Antibody Fv variants against a bacterial short chain dehydrogenase

The site on this bacterial short chain dehydrogenase poses a mixed chemical problem. Its largely helical surface sets aromatic and aliphatic side chains among arginines and carboxylates, so a binder must cover nonpolar patches while accommodating charges of both signs.

Target sequence: MTVSSGLAFVPLRVSPTYNATKAAIHMLSESLRLQLDGTSVELVELVPPAVRTDLMPGQRDSEFAMPLDDFVTEVVELIDSQPDATEIRVERVEFLRHAEFRGDYADVVATLNRLDPH

Starting Fv: VH: EVQLVQSGAEVKKPGSSVKVSCKASGGISSSASVSWVRQAPGQGLEWMGVILPFLGVKDYAQKFQGRVTITADESTSTAYMELSSLRSEDTAVYYCARQPFGYPEQQKTYWGQGTLVTVSS VL: NFMLTQPHSVSESPGKTVTISCTRSSGSIKSNYLQWYQQRPGSAPTTVIYRGSNRPSGVPDRFSGSIDSSSNSASLTISGLKTEDEADYYCQSLDLSELLWVFGGGTKLTVL

Here is the predicted structure of the unmutated complex.
């Protein structure tokens, strides 16, 4: 299992290295899955949103970030209900993951980067 | 199918506050906005404000700035709207409206049944 | 900031076709966020069109939506009018980055 991010698909101005790293993990996951086709090994990509941890609670970050227990609960449910899925995506990440598919990528980028404190 | 169930009708005195709840059943999408919209008797729909829990942001129409507070509790799939300093012109039916931002075919707005708030002395 | 302008009322006979317009005052109208709501007297609104032209499950195929970029407007078209179509109709859009939701003033449809 690989771990990318919703920020593999939509850039956040304050984290360009993180965006690039997670985009690389996504493309690597896709490429490796093609190489593993016809084998007994399956590659599954976990695509998290921002997830709140108890280590460093911030006011705005905590409202933006998904609670950890909610994230873990939903991921476990998705693993059980979708055993053939190539990506595990909690519903909150769909806003980021499918912005291009929806055709509102530019609006999503503008929205995320306007909410960032400057 | 998602259903939005709002709290019951309320009668309030001028100068008081009201808090209306809106509970989603059938699962809440964390990629959905929740707007509050009111309708005075014989009038059109008037947007009051919105919360996007998945972005941790909210905003209010200028008319209600300083009087309205919108919150969400994701653990109970419930959104709230509180309107303070009530006046007789705040007598209206208050609706919650949930608009998903996921897959295109899933983006229809869902409406609560409405909550009548009557402000009278 | 933008406004959505609708005619105050429209009327047509049963079996005919009516079109309700929704014109955006500034910025380009976009199908992505455009929705149409039907409200019968005493009832909550219900969605009859979303994303400019999509029909929710259970909405009759005589309801259709379209966008005209040249007039910067959306249209709701109801063919084969029935008396149960008599309602108020609202268009709605938004500017996501401004967190601004905008409703049209509403159109009263009378089926004579």
């Amino acid at each position: 299992m690989t771990v990318s991010s919703g920020l593999a698909f939509v850039p956040l101005r304050v984290s360009p290295t993180y965006n690039a790293t997670k985009a690389a993990i996504h493309m690597l996951s896709e490429s490796l899955r093609l190489q593993l086709d016809g084998t007994s090994v399956e590659l599954v990509e976990l695509v998290p949103p921002a997830v709140r941890t108890d280590l460093m609670p911030g006011q705005r970050d905590s409202e933006f970030a998904m609670p950890l227990d909610d994230f873990v609960t939903e991921v476990v449910e998705l693993i059980d209900s979708q055993p053939d899925a190539t990506e595990i995506r909690v519903e909150r990440v769909e806003f980021l993951r499918h912005a291009e598919f929806r055709g509102d990528y530019a609006d999503v980028v503008a929205t995320l980067n306007r909410l960032d404190p400057h | 199918e998602v259903q939005l169930v709002q709290s019951g009708a309320e009668v309030k005195k001028p100068g008081s506050s009201v808090k209306v709840s809106c509970k989603a059943s059938g699962g809440i999408s964390s990629s959905a906005s929740v707007s509050w919209v009111r309708q005075a008797p014989g009038q059109g729909l008037e947007w009051m404000g919105v919360i996007l829990p998945f972005l941790g942001v909210k905003d209010y129409a200028q008319k209600f700035q300083g009087r309205v507070t919108i919150t969400a509790d994701e653990s109970t799939s419930t959104a709230y709207m509180e309107l303070s300093s009530l006046r007789s012109e705040d007598t209206a039916v208050y609706y919650c409206a949930r608009q998903p931002f996921g897959y295109p075919e899933q983006q229809k707005t869902y409406w609560g049944q409405g909550t009548l708030v009557t402000v009278s002395s | 900031n933008f406004m959505l302008t609708q005619p105050h009322s429209v009327s047509e006979s049963p079996g005919k076709t009516v079109t309700i317009s929704c014109t955006r005052s500034s910025g380009s109208i976009k199908s992505n966020y455009l929705q149409w709501y039907q409200q019968r007297p005493g009832s909550a609104p219900t969605t009859v069109i979303y994303r400019g032209s999509n029909r929710p499950s259970g909405v009759p195929d005589r309801f259709s939506g379209s966008i005209d970029s040249s007039s910067n407007s959306a249209s709701l078209t109801i063919s084969g009018l029935k008396t149960e179509d008599e309602a108020d109709y609202y268009c709605q859009s938004l500017d996501l980055s401004e967190l601004l939701w905008v409703f049209g003033g509403g159109t009263k449809l009378t089926v004579l």

All structures and binding outcomes here are computed predictions, not measurements. Numbering is sequential along each chain. Binder residues are labelled heavy or light, and unlabelled residues belong to the target. Each round edits the baseline, the best design so far.

1. Heavy V57L with light S97Y is predicted to be beneficial. In CDR-H2, the longer leucine lies against target R114, whereas valine meets L115. In CDR-L3, tyrosine keeps serine's contact with A110 and its backbone hydrogen bond to R114, drops the bond to T111, and adds packing against R114. Covering this arginine from both chains may outweigh the loss of its salt bridge to light E98. Both edits enter the baseline.

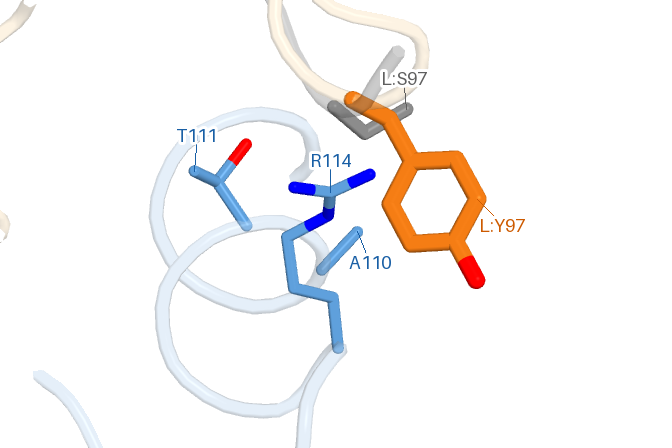
Light S97Y near target A110, T111 and R114, with the old side chain gray, the new one orange and target residues blue. Each close-up shows one of several predicted models, with close polar atoms joined by dashes; a bond that most other predictions lack is treated as absent in the text.

2. With heavy S30Y and S31D, computed binding goes down sharply. The baseline's two CDR-H1 serines hydrogen-bond to target E91 and the backbone of R92. The variant cannot be placed reliably, so its contacts are unknown. A bulky ring and a new charge may fit poorly where small hydroxyl groups approach the target's main chain.

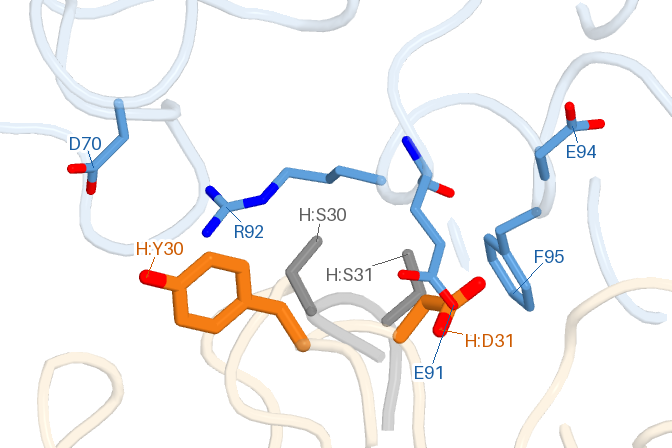
Heavy S30Y and S31D beside target E91, R92, E94 and F95.

3. Heavy G56Y and G102D give a poorer predicted binder. Glycine at heavy 56 only grazes target F64, while tyrosine contacts E63, F64 and R92 and adds hydrogen bonds. Aspartate at heavy 102 simply retains the backbone bond to R102. Meanwhile, the salt bridge from heavy E74 to target R92 and the bond from heavy S29 to target E91 disappear, perhaps costing more than the new contacts return. The baseline stands.

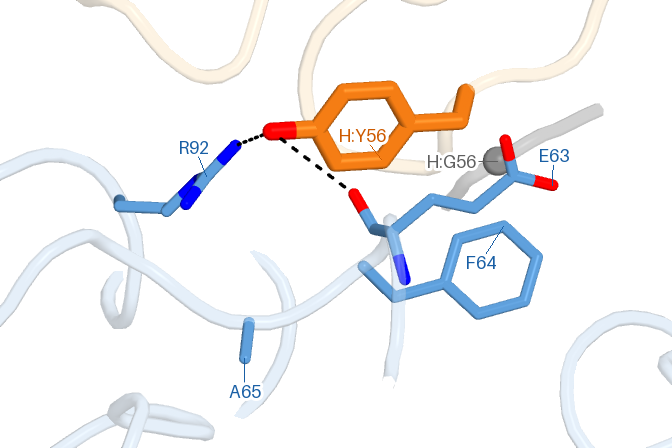
Heavy G56Y with target E63, F64 and R92.

4. Predicted affinity is much lower with heavy S30Y and L55F. The replaced serine bonds to target E91, and the replaced leucine rests on F64 and F95. No dependable binding geometry emerges for the variant. The tyrosine shared with round 2 is a plausible cause, although the larger ring at heavy 55 may also contribute.

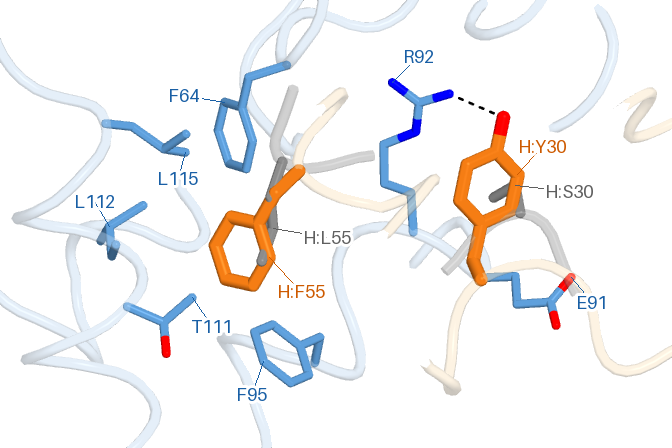
Heavy S30Y and L55F with target F64, E91, R92 and F95.

5. The pairing of heavy S30N and light Y97N is predicted to be deleterious. Heavy N30 trades serine's side-chain bond to target E91 for one to the R92 backbone. Light N97 still touches A110 but lacks tyrosine's packing against R114. A short polar amide may cover this patch less well, and neither edit is kept.

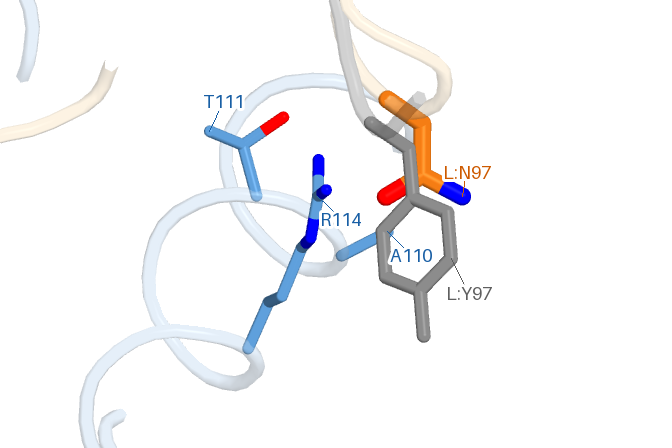
Light Y97N beside target A110, T111 and R114.

6. Computed binding goes up with heavy G102Y and light N32P. The CDR-H3 tyrosine preserves glycine's backbone bond to target R102, lays its ring against E91 and E94, and hydrogen-bonds to E91. A neutral hydrogen-bond donor plausibly suits these glutamates better than the aspartate of round 3. The CDR-L1 proline exchanges a bond to the R102 backbone for contact with D104. Heavy S31 and heavy F101 gain bonds to the target F95 backbone, while light K30 loses its salt bridge to D107. Both edits are carried forward, with their separate contributions unresolved.

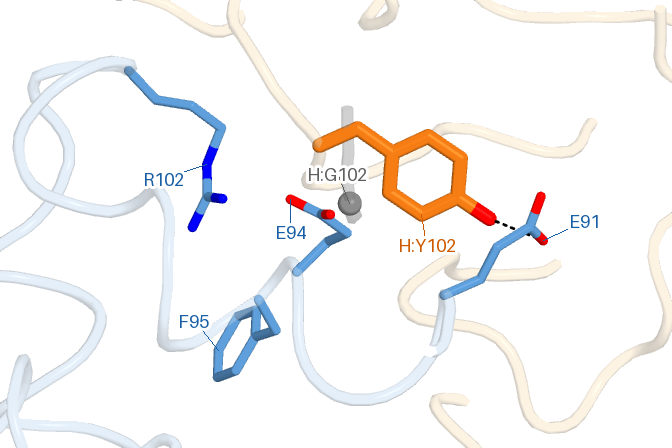
Heavy G102Y among target E91, E94, F95 and R102.

7. Heavy S31N and light Y97S together are predicted to be very harmful. Heavy S31 bonds to the backbone of target E91, R92 and F95, whereas asparagine bonds only to that of E91. Heavy F101 also loses its bond to target F95. Light S97 gains backbone hydrogen bonds but stops packing against R114. The larger amide may disturb a close fit that serine allows in CDR-H1.

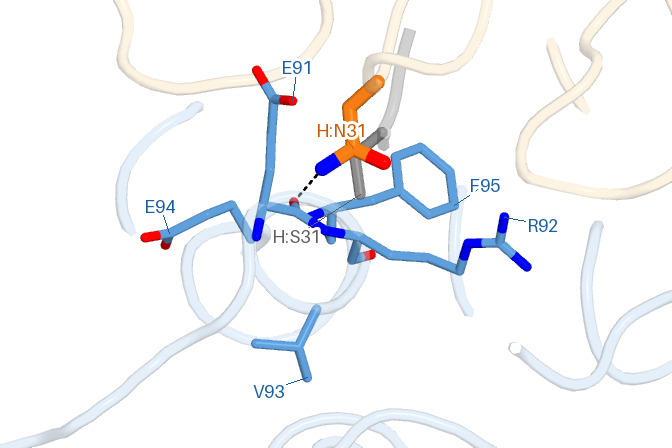
Heavy S31N along target E91 through F95.

8. Combining heavy F54R with light R51N and Y97M yields a far poorer predicted binder. In the baseline, these positions contact target F95, R102, and the A110 and R114 patch, respectively. The variant's placement is too uncertain to describe. Putting a charge beside F95 and shortening the side chain that reaches the R102 backbone could both be costly.

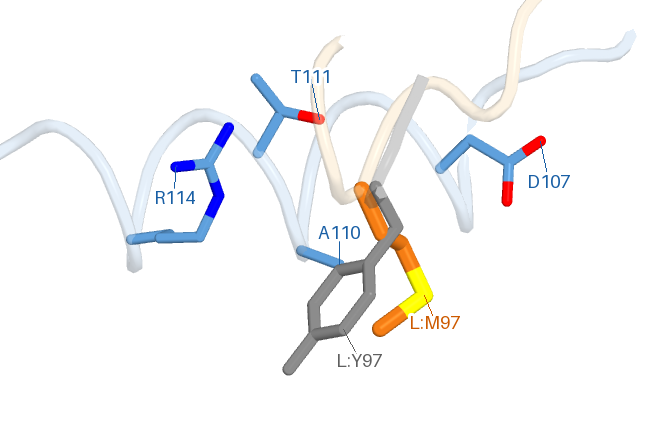
Light Y97M near target D107, A110, T111 and R114.

9. After heavy P104M and light Y33K, predicted affinity is far lower. The original proline sits against target F101 and R102, and the tyrosine both contacts and hydrogen-bonds to D104. No trustworthy arrangement is obtained for the variant. Two rings become flexible chains, which may sacrifice shape complementarity even though lysine's charge seems suited to the nearby aspartates.

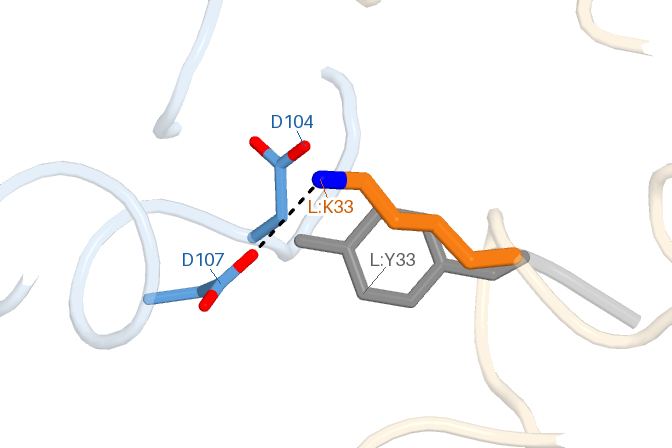
Light Y33K beside target D104 and D107.

10. Heavy F54M and L55I with light Y97L are predicted to be roughly neutral. Methionine and isoleucine meet target F95 as their predecessors do, and leucine covers A110 and R114 as tyrosine does. These positions appear to tolerate some exchange of hydrophobic side chains when packing is preserved. The baseline remains that of round 6.

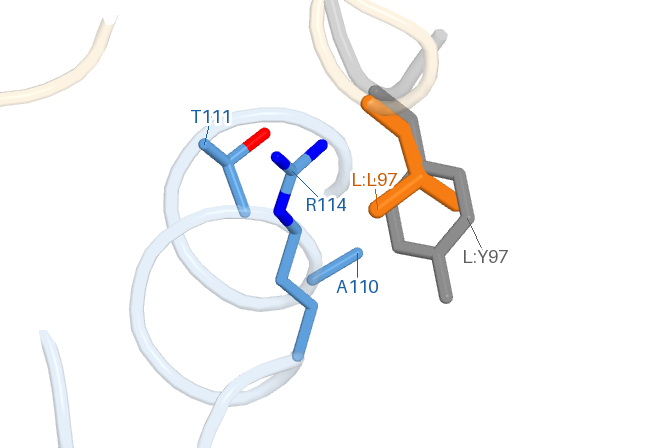
Light Y97L with target A110, T111 and R114.

11. Heavy S30D and Y103R with light Y97P make a better predicted binder. Light P97 packs against target D107 and A110 instead of A110 and R114, and light Y33 gains a hydrogen bond to D107. Heavy D30 keeps serine's contact with E91 but brings negative charge near target E74 and E91. Heavy R103 retains contact with H98, loses target F101, and approaches the similarly charged R89. The contacts do not readily explain the gain, though proline may stiffen CDR-L3 favorably. All three edits join the baseline.

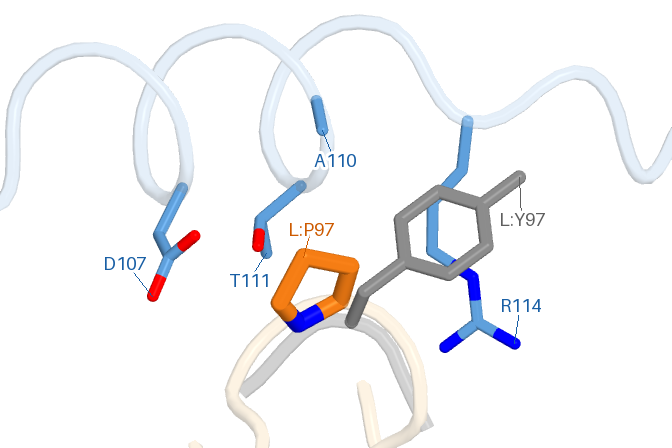
Light Y97P among target D107, A110, T111 and R114.

12. With heavy D30Y and S31N plus light R51H, computed binding goes down steeply. Tyrosine gives up aspartate's packing against target E91 and merely brushes R92. Asparagine loses serine's bonds to the E94 and F95 backbone, while histidine preserves arginine's bond to the R102 backbone. The losses point toward CDR-H1, consistent with rounds 2, 4 and 7.

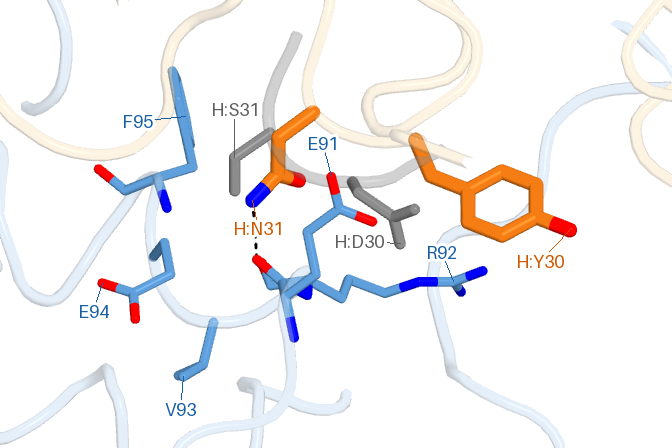
Heavy D30Y and S31N along target E91 through F95.

13. Heavy F101Y with light L94Y and P97S is predicted to be strongly deleterious. Heavy Y101 stays against target F95 but loses both packing and a backbone bond with R102. Light S97 replaces proline's contacts at D107 and A110 with a backbone bond to R114. Light 94 makes no persistent target contact in either form. Weaker engagement by either CDR3 loop could account for the decline.

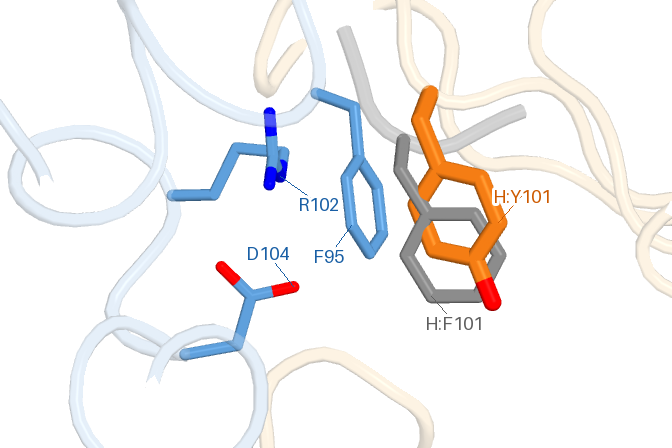
Heavy F101Y near target F95, R102 and D104.

14. Predicted affinity is much lower for heavy L55V and L57A with light L99Y. The shortened heavy side chains leave target F95 and R114, respectively, and both meet L115. Light Y99 contacts T111, whereas leucine lies against R114. Reduced coverage of F95 and R114 is a likely explanation, and the baseline is unchanged.

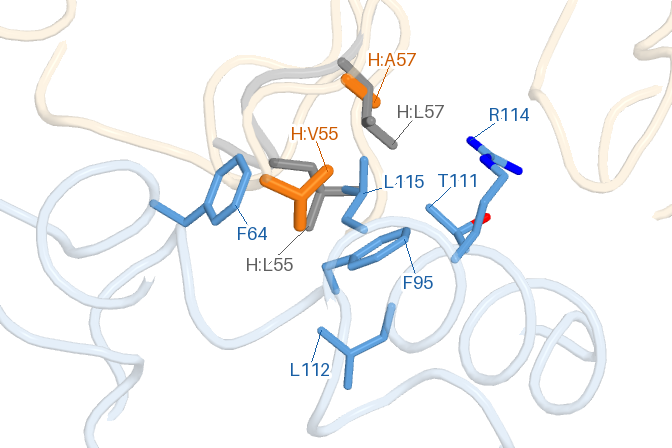
Heavy L55V and L57A with target F64, F95, R114 and L115.

The best design overall is that of round 11, a far better predicted binder than the start. It carries heavy S30D, V57L, G102Y and Y103R, together with light N32P and S97P.

Final Fv: VH: EVQLVQSGAEVKKPGSSVKVSCKASGGISDSASVSWVRQAPGQGLEWMGVILPFLGLKDYAQKFQGRVTITADESTSTAYMELSSLRSEDTAVYYCARQPFYRPEQQKTYWGQGTLVTVSS VL: NFMLTQPHSVSESPGKTVTISCTRSSGSIKSPYLQWYQQRPGSAPTTVIYRGSNRPSGVPDRFSGSIDSSSNSASLTISGLKTEDEADYYCQSLDLPELLWVFGGGTKLTVL

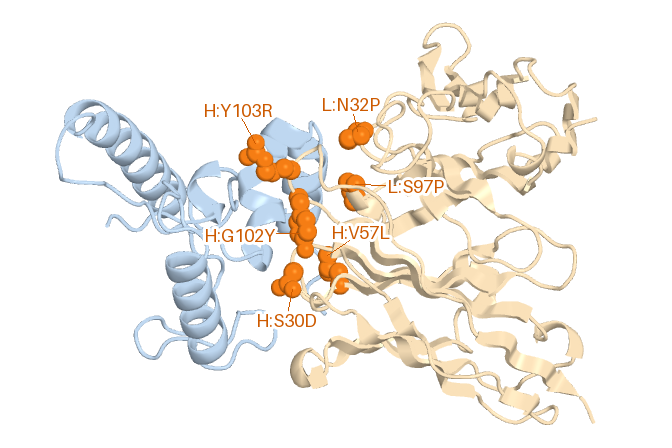
The final complex, with the target pale blue, the binder pale orange and side chains that differ from the start as orange spheres.

Because every round combines edits, preferences at single positions remain inferences. The predictions favor a small hydrogen-bonding serine at heavy 31, against the target backbone from E91 to F95, with serine or aspartate at heavy 30. They favor hydrophobic side chains around target F95, supplied by heavy 54, 55 and 101 and light 96, and leucines at heavy 57 and light 99 against R114. In CDR-H3, heavy F101, Y102 and P104 engage target R102, with the tyrosine also reaching E91 and E94. Light Y33 supplies hydrogen bonds to target D104 and D107, and light 97 accommodates proline, tyrosine or leucine beside A110. The predictions disfavor variants with tyrosine at heavy 30, larger polar residues at heavy 31, a charge at heavy 54, shortened side chains at heavy 55 and 57, or small polar residues at light 97.